A lone tryptophan sits in one of the target's helices, among the phenylalanine and methionine side chains of the binding site. The target is a YqcC-like domain-containing protein from an unclassified Alteromonas, and its partner here was a 74-residue minibinder with three helices.

Target sequence: MEQQYSAIKKALNTLEEAMRHFSLWPASRPSSSAMQSTLPFAVDTMSFECWLAYIFIPKMRAVINAGQPIPNMQIAPAAEVYLTVSSDEIISLLRDIDNIVNAPTKASYIGPRY

Starting binder: MSEEEAKFEIVLLKIAKRLIERLGESDPDDEEEILDALEKEFREMLFFFGLPDPEERKKYMEKFRELARELLEQ

Every structure and every shift in binding described here was computed, and none was checked by experiment.

At the start, the binder's first helix lay along target Gln74 to Tyr82, while its second brought Phe48 and Phe49 to the patch around target Trp51, Phe56 and Met73. Each step made several substitutions in the baseline, meaning the best binder so far.

## Step 1: Positions 7, 25 and 49

K7R/E25D/F49M ranked higher than the starting design and became the baseline. Binder Lys7 had rested against target Val81, whereas the longer arginine hydrogen-bonded to that residue's backbone and lay against Tyr82. Met49 left the patch around target Trp51 that phenylalanine had occupied and settled against Phe41, with a hydrogen bond between the two backbones. Either new bond may have helped. Binder position 25 had no lasting contact before or after.

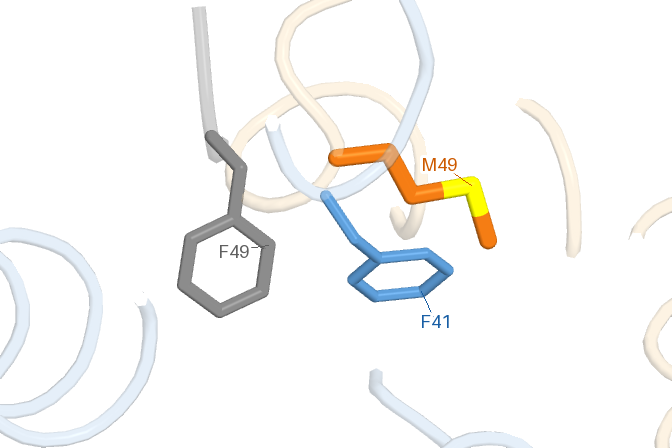
F49M beside target Phe41, with the old binder laid onto the new pose; in all close-ups the old side chain is gray, the new one orange and the target's residues blue. These views use one predicted model apiece and draw its polar contacts as dashes; a bond that most other predictions lack is treated as absent in the text.

## Step 2: Positions 15, 22 and 48

With I15W/R22Q/F48W, the predicted effect was negative. Both tryptophans added contacts. Binder Trp15 reached target Phe41 and bonded to the Gln74 backbone, while Trp48 kept the phenylalanine's neighbors, added Ile70 and bonded to the backbone of Pro71 and Asn72. However, binder Gln22 gave up arginine's hydrogen bond to target Asn102, and binder Phe8 left target Phe41. The contacts alone do not clearly explain the drop.

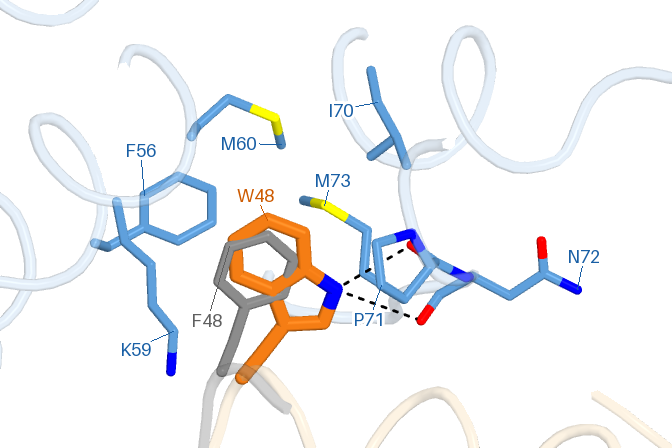
F48W among target Phe56, Lys59, Met60 and Ile70 to Met73.

## Step 3: Positions 11, 14, 44 and 51

V11D/K14E/E44I/L51Y was a far poorer predicted binder, with no reliable placement on the target. Binder Val11 had nestled among target Ala78, Val81 and Tyr82, a greasy setting for aspartate. Reversing the charge of binder Lys14 would turn its salt bridge with target Glu80 into repulsion. Isoleucine could not reproduce Glu44's side-chain hydrogen bonding to target Asn72, and tyrosine added bulk where Leu51 had met target Pro40. Any of these could have contributed.

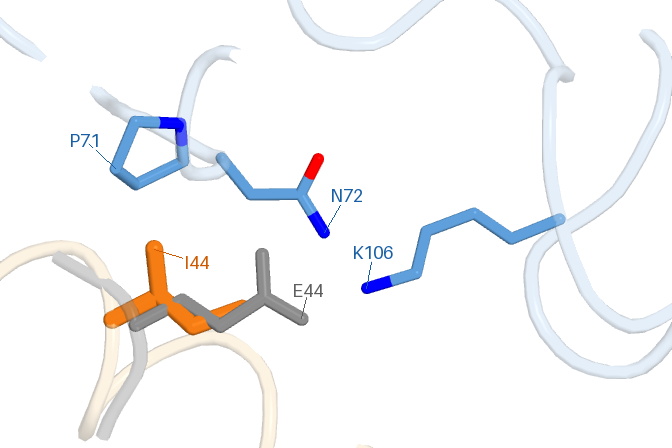
E44I near target Pro71, Asn72 and Lys106, with the variant laid onto the earlier pose.

## Step 4: Positions 19, 22 and 52

L19N/R22K/P52E ranked about level with the baseline and was not kept. Binder Asn19 made a hydrogen bond to target Gln74, which leucine had only grazed. In exchange, Lys22 lost arginine's bond to the target's Asn102 backbone, and Glu52 lost proline's contact with target Thr38. The gains and losses may have cancelled, or each may have mattered little.

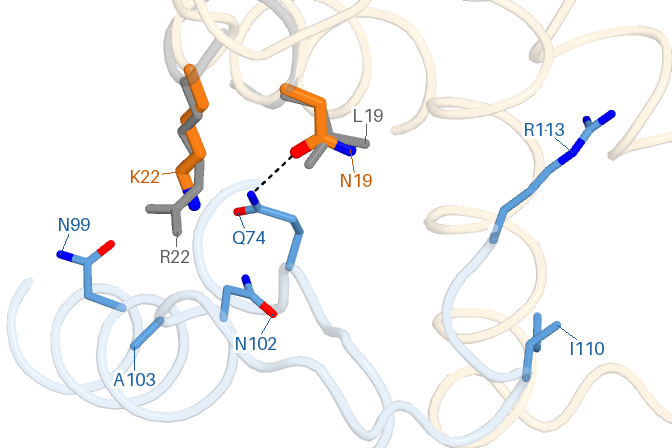
R22K and L19N near target Gln74, Asn99 and Asn102.

## Step 5: Positions 8, 41 and 44

The calculation strongly disfavored F8M/E41D/E44R and found no convincing pose for it. Binder Phe8 had lain against target Pro40 and Phe41, and methionine lacks its flat ring. Binder Glu41 and Glu44 had both hydrogen-bonded to target Asn72. Shortening one and reversing the charge of the other plausibly disturbed that polar grip.

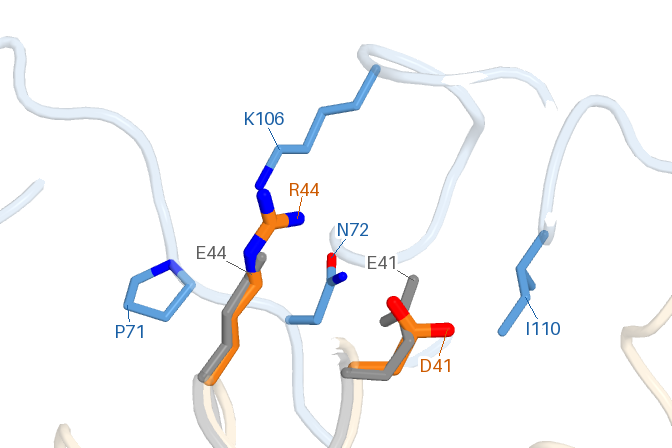
E44R and E41D near target Pro71, Asn72 and Lys106, with the variant laid onto the earlier pose.

## Step 6: Positions 7, 15 and 41

R7K/I15L/E41R ranked far lower, and its position on the target was uncertain. Position 7 returned to lysine, which had not bonded to the target's Val81 backbone in the starting design. Leucine reshaped the binder side chain facing target Gln74 and Pro77, and arginine put a positive charge where Glu41 had bonded to target Asn72. Without a dependable pose, the cause could not be narrowed down.

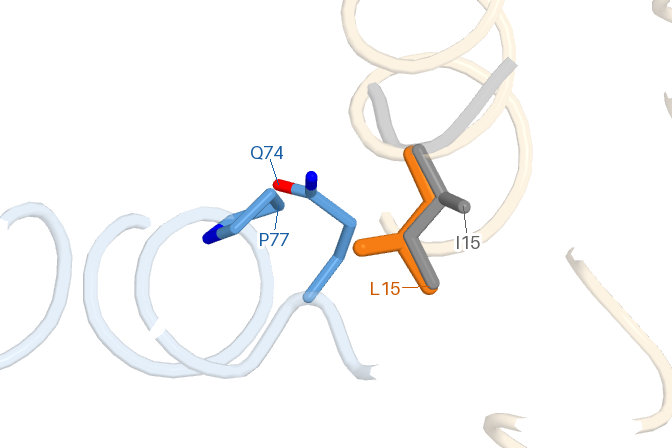
I15L beside target Gln74 and Pro77, with the variant laid onto the earlier pose.

## Step 7: Positions 47 and 49

F47M/M49D was predicted to bind much more weakly, and no trustworthy complex emerged. Binder Phe47 had covered target Lys59, Val63 and Pro71, while Met49 had leaned on target Phe41. Methionine at 47 stayed hydrophobic but gave up the ring. Aspartate at 49 brought a charge to a nonpolar surface, where shedding its water would probably be costly.

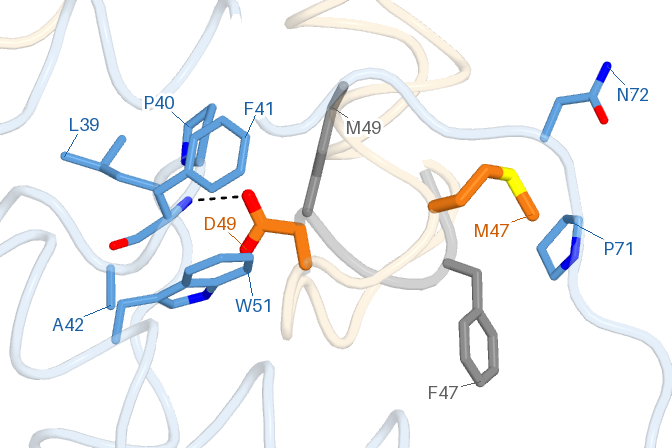
M49D and F47M with target Pro40, Phe41, Trp51 and Pro71.

## Step 8: Positions 8, 26 and 41

For F8W/S26N/E41Q, the predicted effect was strongly negative, again without a credible pose. Tryptophan may have been too large for binder Phe8's place against target Pro40 and Phe41. Glutamine removed the charge of binder Glu41, though it could in principle still bond to target Asn72. Binder Ser26, in a loop, had held no stable contact.

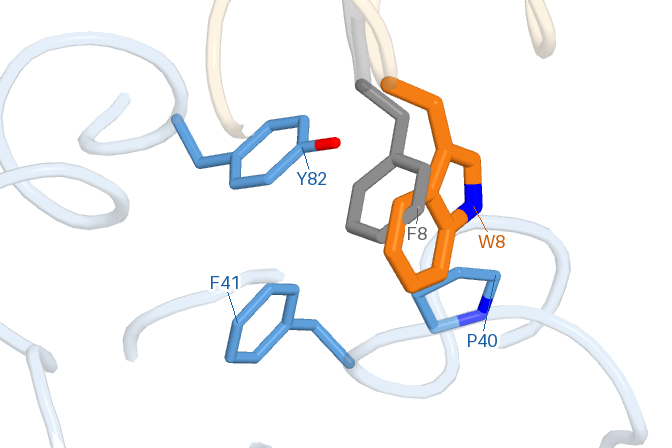
F8W near target Pro40, Phe41 and Tyr82, with the variant laid onto the earlier pose.

## Step 9: Positions 8, 22, 27 and 47

F8Q/R22P/D27T/F47R fell far below the baseline in rank. Binder Gln8 only brushed the target, and Arg47 left the Lys59, Val63 and Pro71 surface that phenylalanine had covered. Pro22 lost the bond to target Asn102 and may also have strained the first helix. Binder Glu44 lost contacts with target Asn72, while position 27 remained disengaged. Trading aromatic rings for polar groups was probably part of the cost.

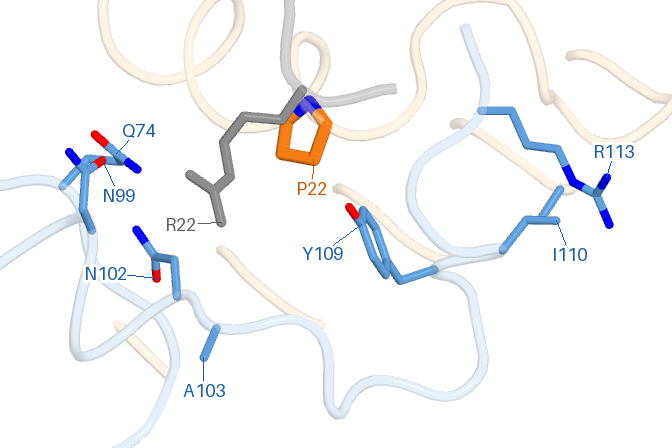
R22P near target Gln74, Asn99 and Asn102.

## Step 10: Positions 22, 28, 41 and 45

R22Q/P28L/E41M/M45S was favored by the calculation and became the new baseline. Binder Leu28 reached target Ile110, where proline had made no lasting contact, and Met41 exchanged glutamate's bond to target Asn72 for contact with Tyr109. Asn72 found other partners, hydrogen-bonding to binder Gln22 and, backbone to backbone, to Ser45. The small serine may have let the chains approach where methionine had pressed on target Met73 and Gln74. R22Q had also appeared in step 2, so the gain seems to have depended on the accompanying substitutions.

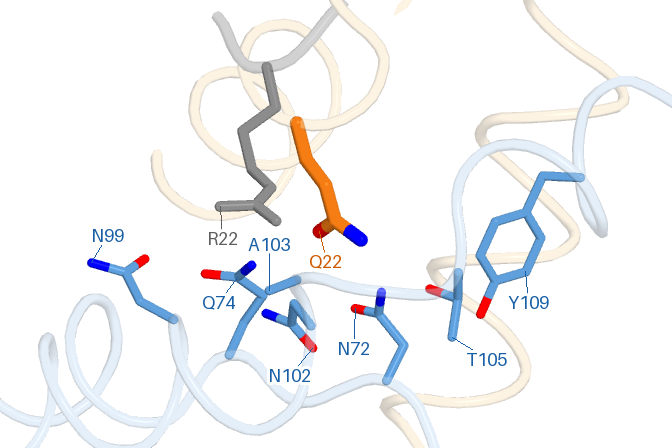
R22Q near target Asn72, Gln74 and Asn102.

## Step 11: Positions 8, 40, 47 and 48

F8L/K40H/F47H/F48M made a poorer predicted binder. Binder Leu8 only skimmed target Pro40, and His40 lost lysine's contacts with target Ser108 and Tyr109. His47 kept the backbone hydrogen bond to target Lys59 but no longer reached Val63, while Met48 kept most of the phenylalanine's neighbors but missed Ile70. The replacements appeared to cover the hydrophobic surface less fully.

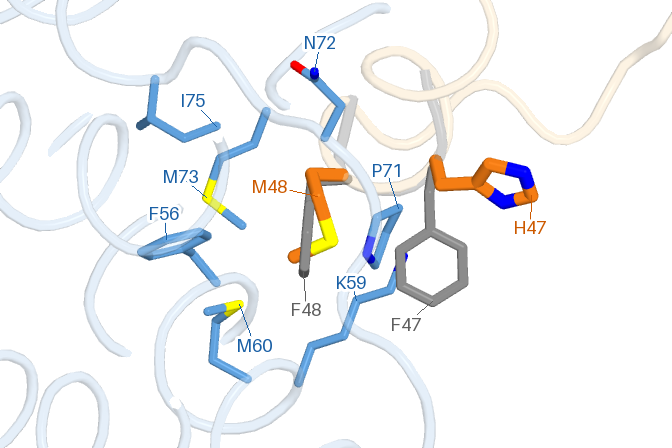
F48M and F47H near target Phe56, Lys59, Met60, Pro71 and Met73.

## Step 12: Positions 7 and 48

R7N/F48V ranked much lower. Binder Asn7 touched target Val81 but lost arginine's backbone hydrogen bond and its contact with Tyr82. Val48 fell short of target Lys59, Met60 and Ile70. Binder Gln22 and Ser45 also lost their bonds to target Asn72, which suggests that shortening these side chains unsettled the wider interface.

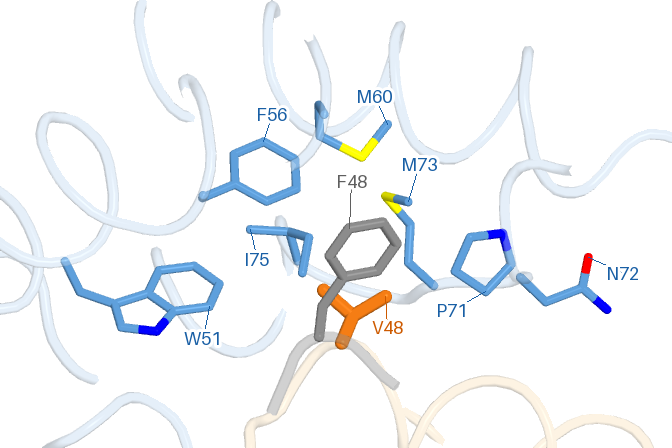
F48V among target Phe56, Met60, Pro71 and Met73.

## Step 13: Positions 4 and 51

E4L/L51V was predicted to bind more tightly and was carried forward as the baseline. Binder Glu4 had scarcely reached target Val43, but leucine sat against it, a natural nonpolar pairing and a plausible source of the gain. Binder Val51 kept leucine's contact with target Pro40. Elsewhere, binder Arg7 gained contact with target Val81, while Phe8 left target Phe41 and Gln22 lost its bond to target Asn72.

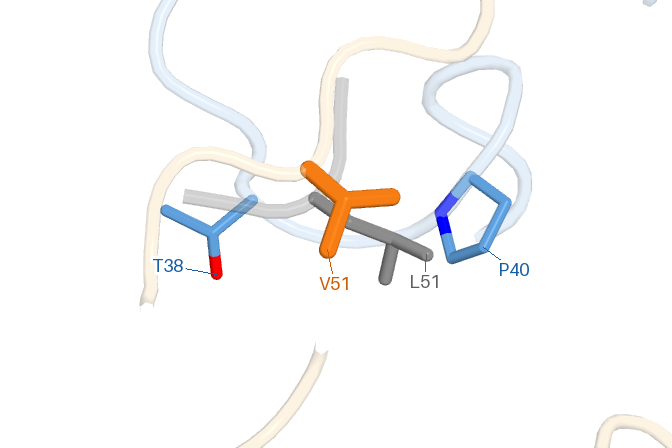
L51V beside target Thr38 and Pro40.

## Step 14: Positions 52 and 69

P52E/R69E left predicted binding essentially unchanged, and the baseline stayed. As in step 4, binder Glu52 gave up proline's contact with target Thr38, so that contact seemed dispensable. Position 69, on the binder's third helix, did not engage the target with either charge.

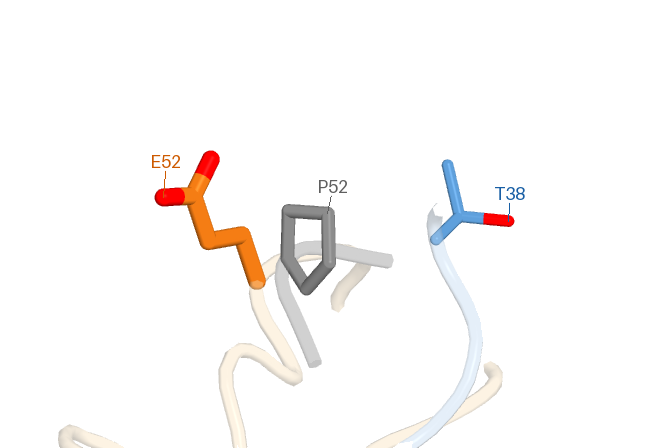
P52E beside target Thr38.

## Step 15: Positions 7, 22 and 40

The calculation disfavored R7L/Q22K/K40D. Binder Leu7 still lay against target Val81 and Tyr82, but its side chain could not supply arginine's hydrogen bond. Lys22 only grazed target Asn102, where glutamine had sat snugly, and the short Asp40 lost lysine's contact with target Tyr109. The decline may have been the sum of these losses.

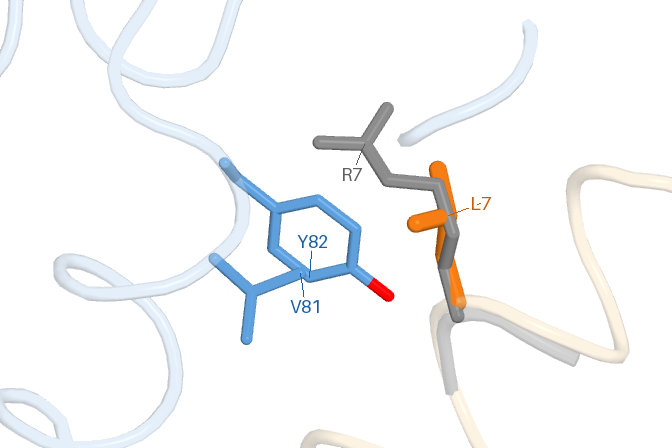
R7L beside target Val81 and Tyr82.

## Step 16: Positions 8, 45, 47 and 48

F8Y/S45E/F47Y/F48L was a much poorer predicted binder. Binder Tyr8 kept the contact with target Pro40, but Tyr47 came away from Val63 and Pro71, and Leu48 lost Phe56, Met60 and Ile70. Binder Glu45 bonded to the target's Gln74 backbone, while serine's backbone bond to Asn72 disappeared. The new polar contact seemingly could not make up for a looser fit at 47 and 48.

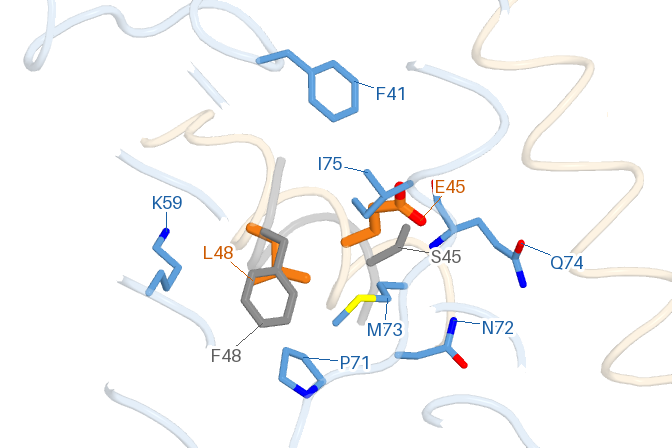
F48L and S45E near target Lys59 and Pro71 to Ile75.

## Step 17: Positions 4, 15 and 18

L4Y/I15L/R18H ranked lower. Binder Tyr4 extended beyond target Val43 to Leu39 and Asp44, and Leu15 kept isoleucine's contacts with target Gln74 and Pro77. His18 eased the like-charge encounter with target Arg95 and hydrogen-bonded to it, but lost arginine's bond to Asn99. Much of this looked harmless or helpful, so the contacts left the result largely unexplained.

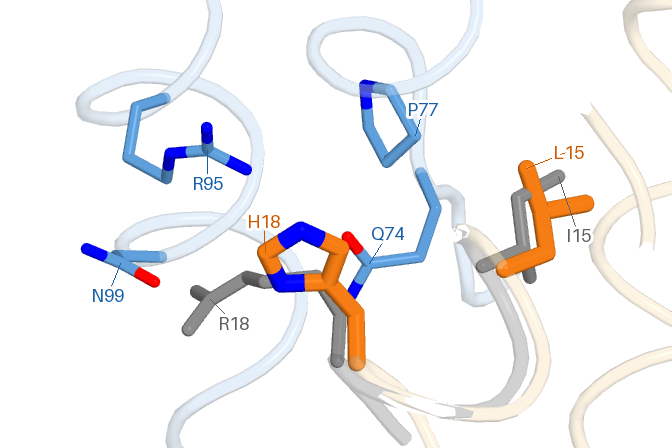
R18H and I15L with target Gln74, Pro77, Arg95 and Asn99.

## Step 18: Positions 7, 18, 28 and 48

R7L/R18I/L28I/F48G was predicted to bind far more weakly. Glycine, having no side chain, vacated the hydrophobic pocket that binder Phe48 had filled, probably a major cost. Binder Leu7 and Ile18 lost their hydrogen bonds to target Val81 and Asn99, respectively, and Ile28 no longer reached target Ile110.

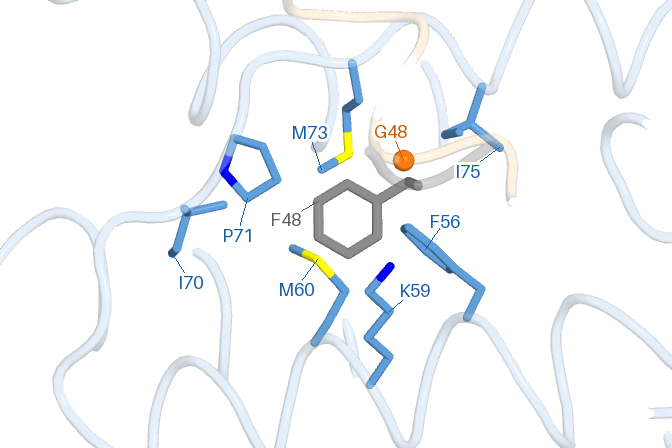
F48G among target Phe56, Lys59, Met60, Ile70, Pro71 and Met73.

## The resulting design

The best design came from step 13 and carried E4L/K7R/R22Q/E25D/P28L/E41M/M45S/F49M/L51V. It ranked far higher than the start, with a confidently modelled interface.

Final binder: MSELEARFEIVLLKIAKRLIEQLGDSDLDDEEEILDALEKMFRESLFFMGVPDPEERKKYMEKFRELARELLEQ

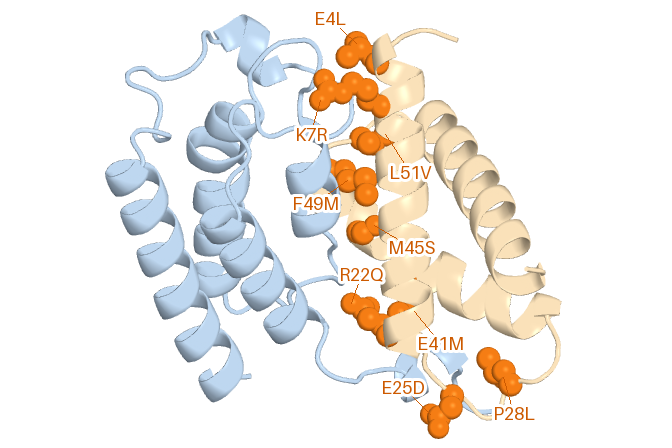
The whole final complex, with the target in pale blue, the binder in pale orange and side chains that differ from the start as orange spheres.

## What this target wants

Substitutions always came in groups, so these preferences are inferences. The predictions favor phenylalanine at binder position 48, in the pocket of target Phe56, Lys59, Met60, Ile70, Pro71 and Met73. They also favor it at 47, over target Val63 and Pro71, and at 8, against target Pro40. Every variant that replaced any of these rings ranked lower, whether the new residue was larger or smaller.

Along the first helix, the favored designs had Arg7 bonded to the target's Val81 backbone, nonpolar Val11 and Ile15 against target Pro77 to Tyr82, Lys14 paired with target Glu80, and Arg18 reaching target Asn99. Near target Asn72, they combined Glu44 with a small Ser45. Hydrophobic side chains at the edges also accompanied predicted gains: Leu4 on target Val43, Leu28 on Ile110, Met41 on Tyr109 and Met49 on Phe41.

The predictions argue against placing charges on the nonpolar patches, facing target Glu80 with another acid, or shortening binder residues 7 and 48. Binder positions 52 and 69 appeared tolerant, and adding bulky rings for extra contacts brought no predicted gain.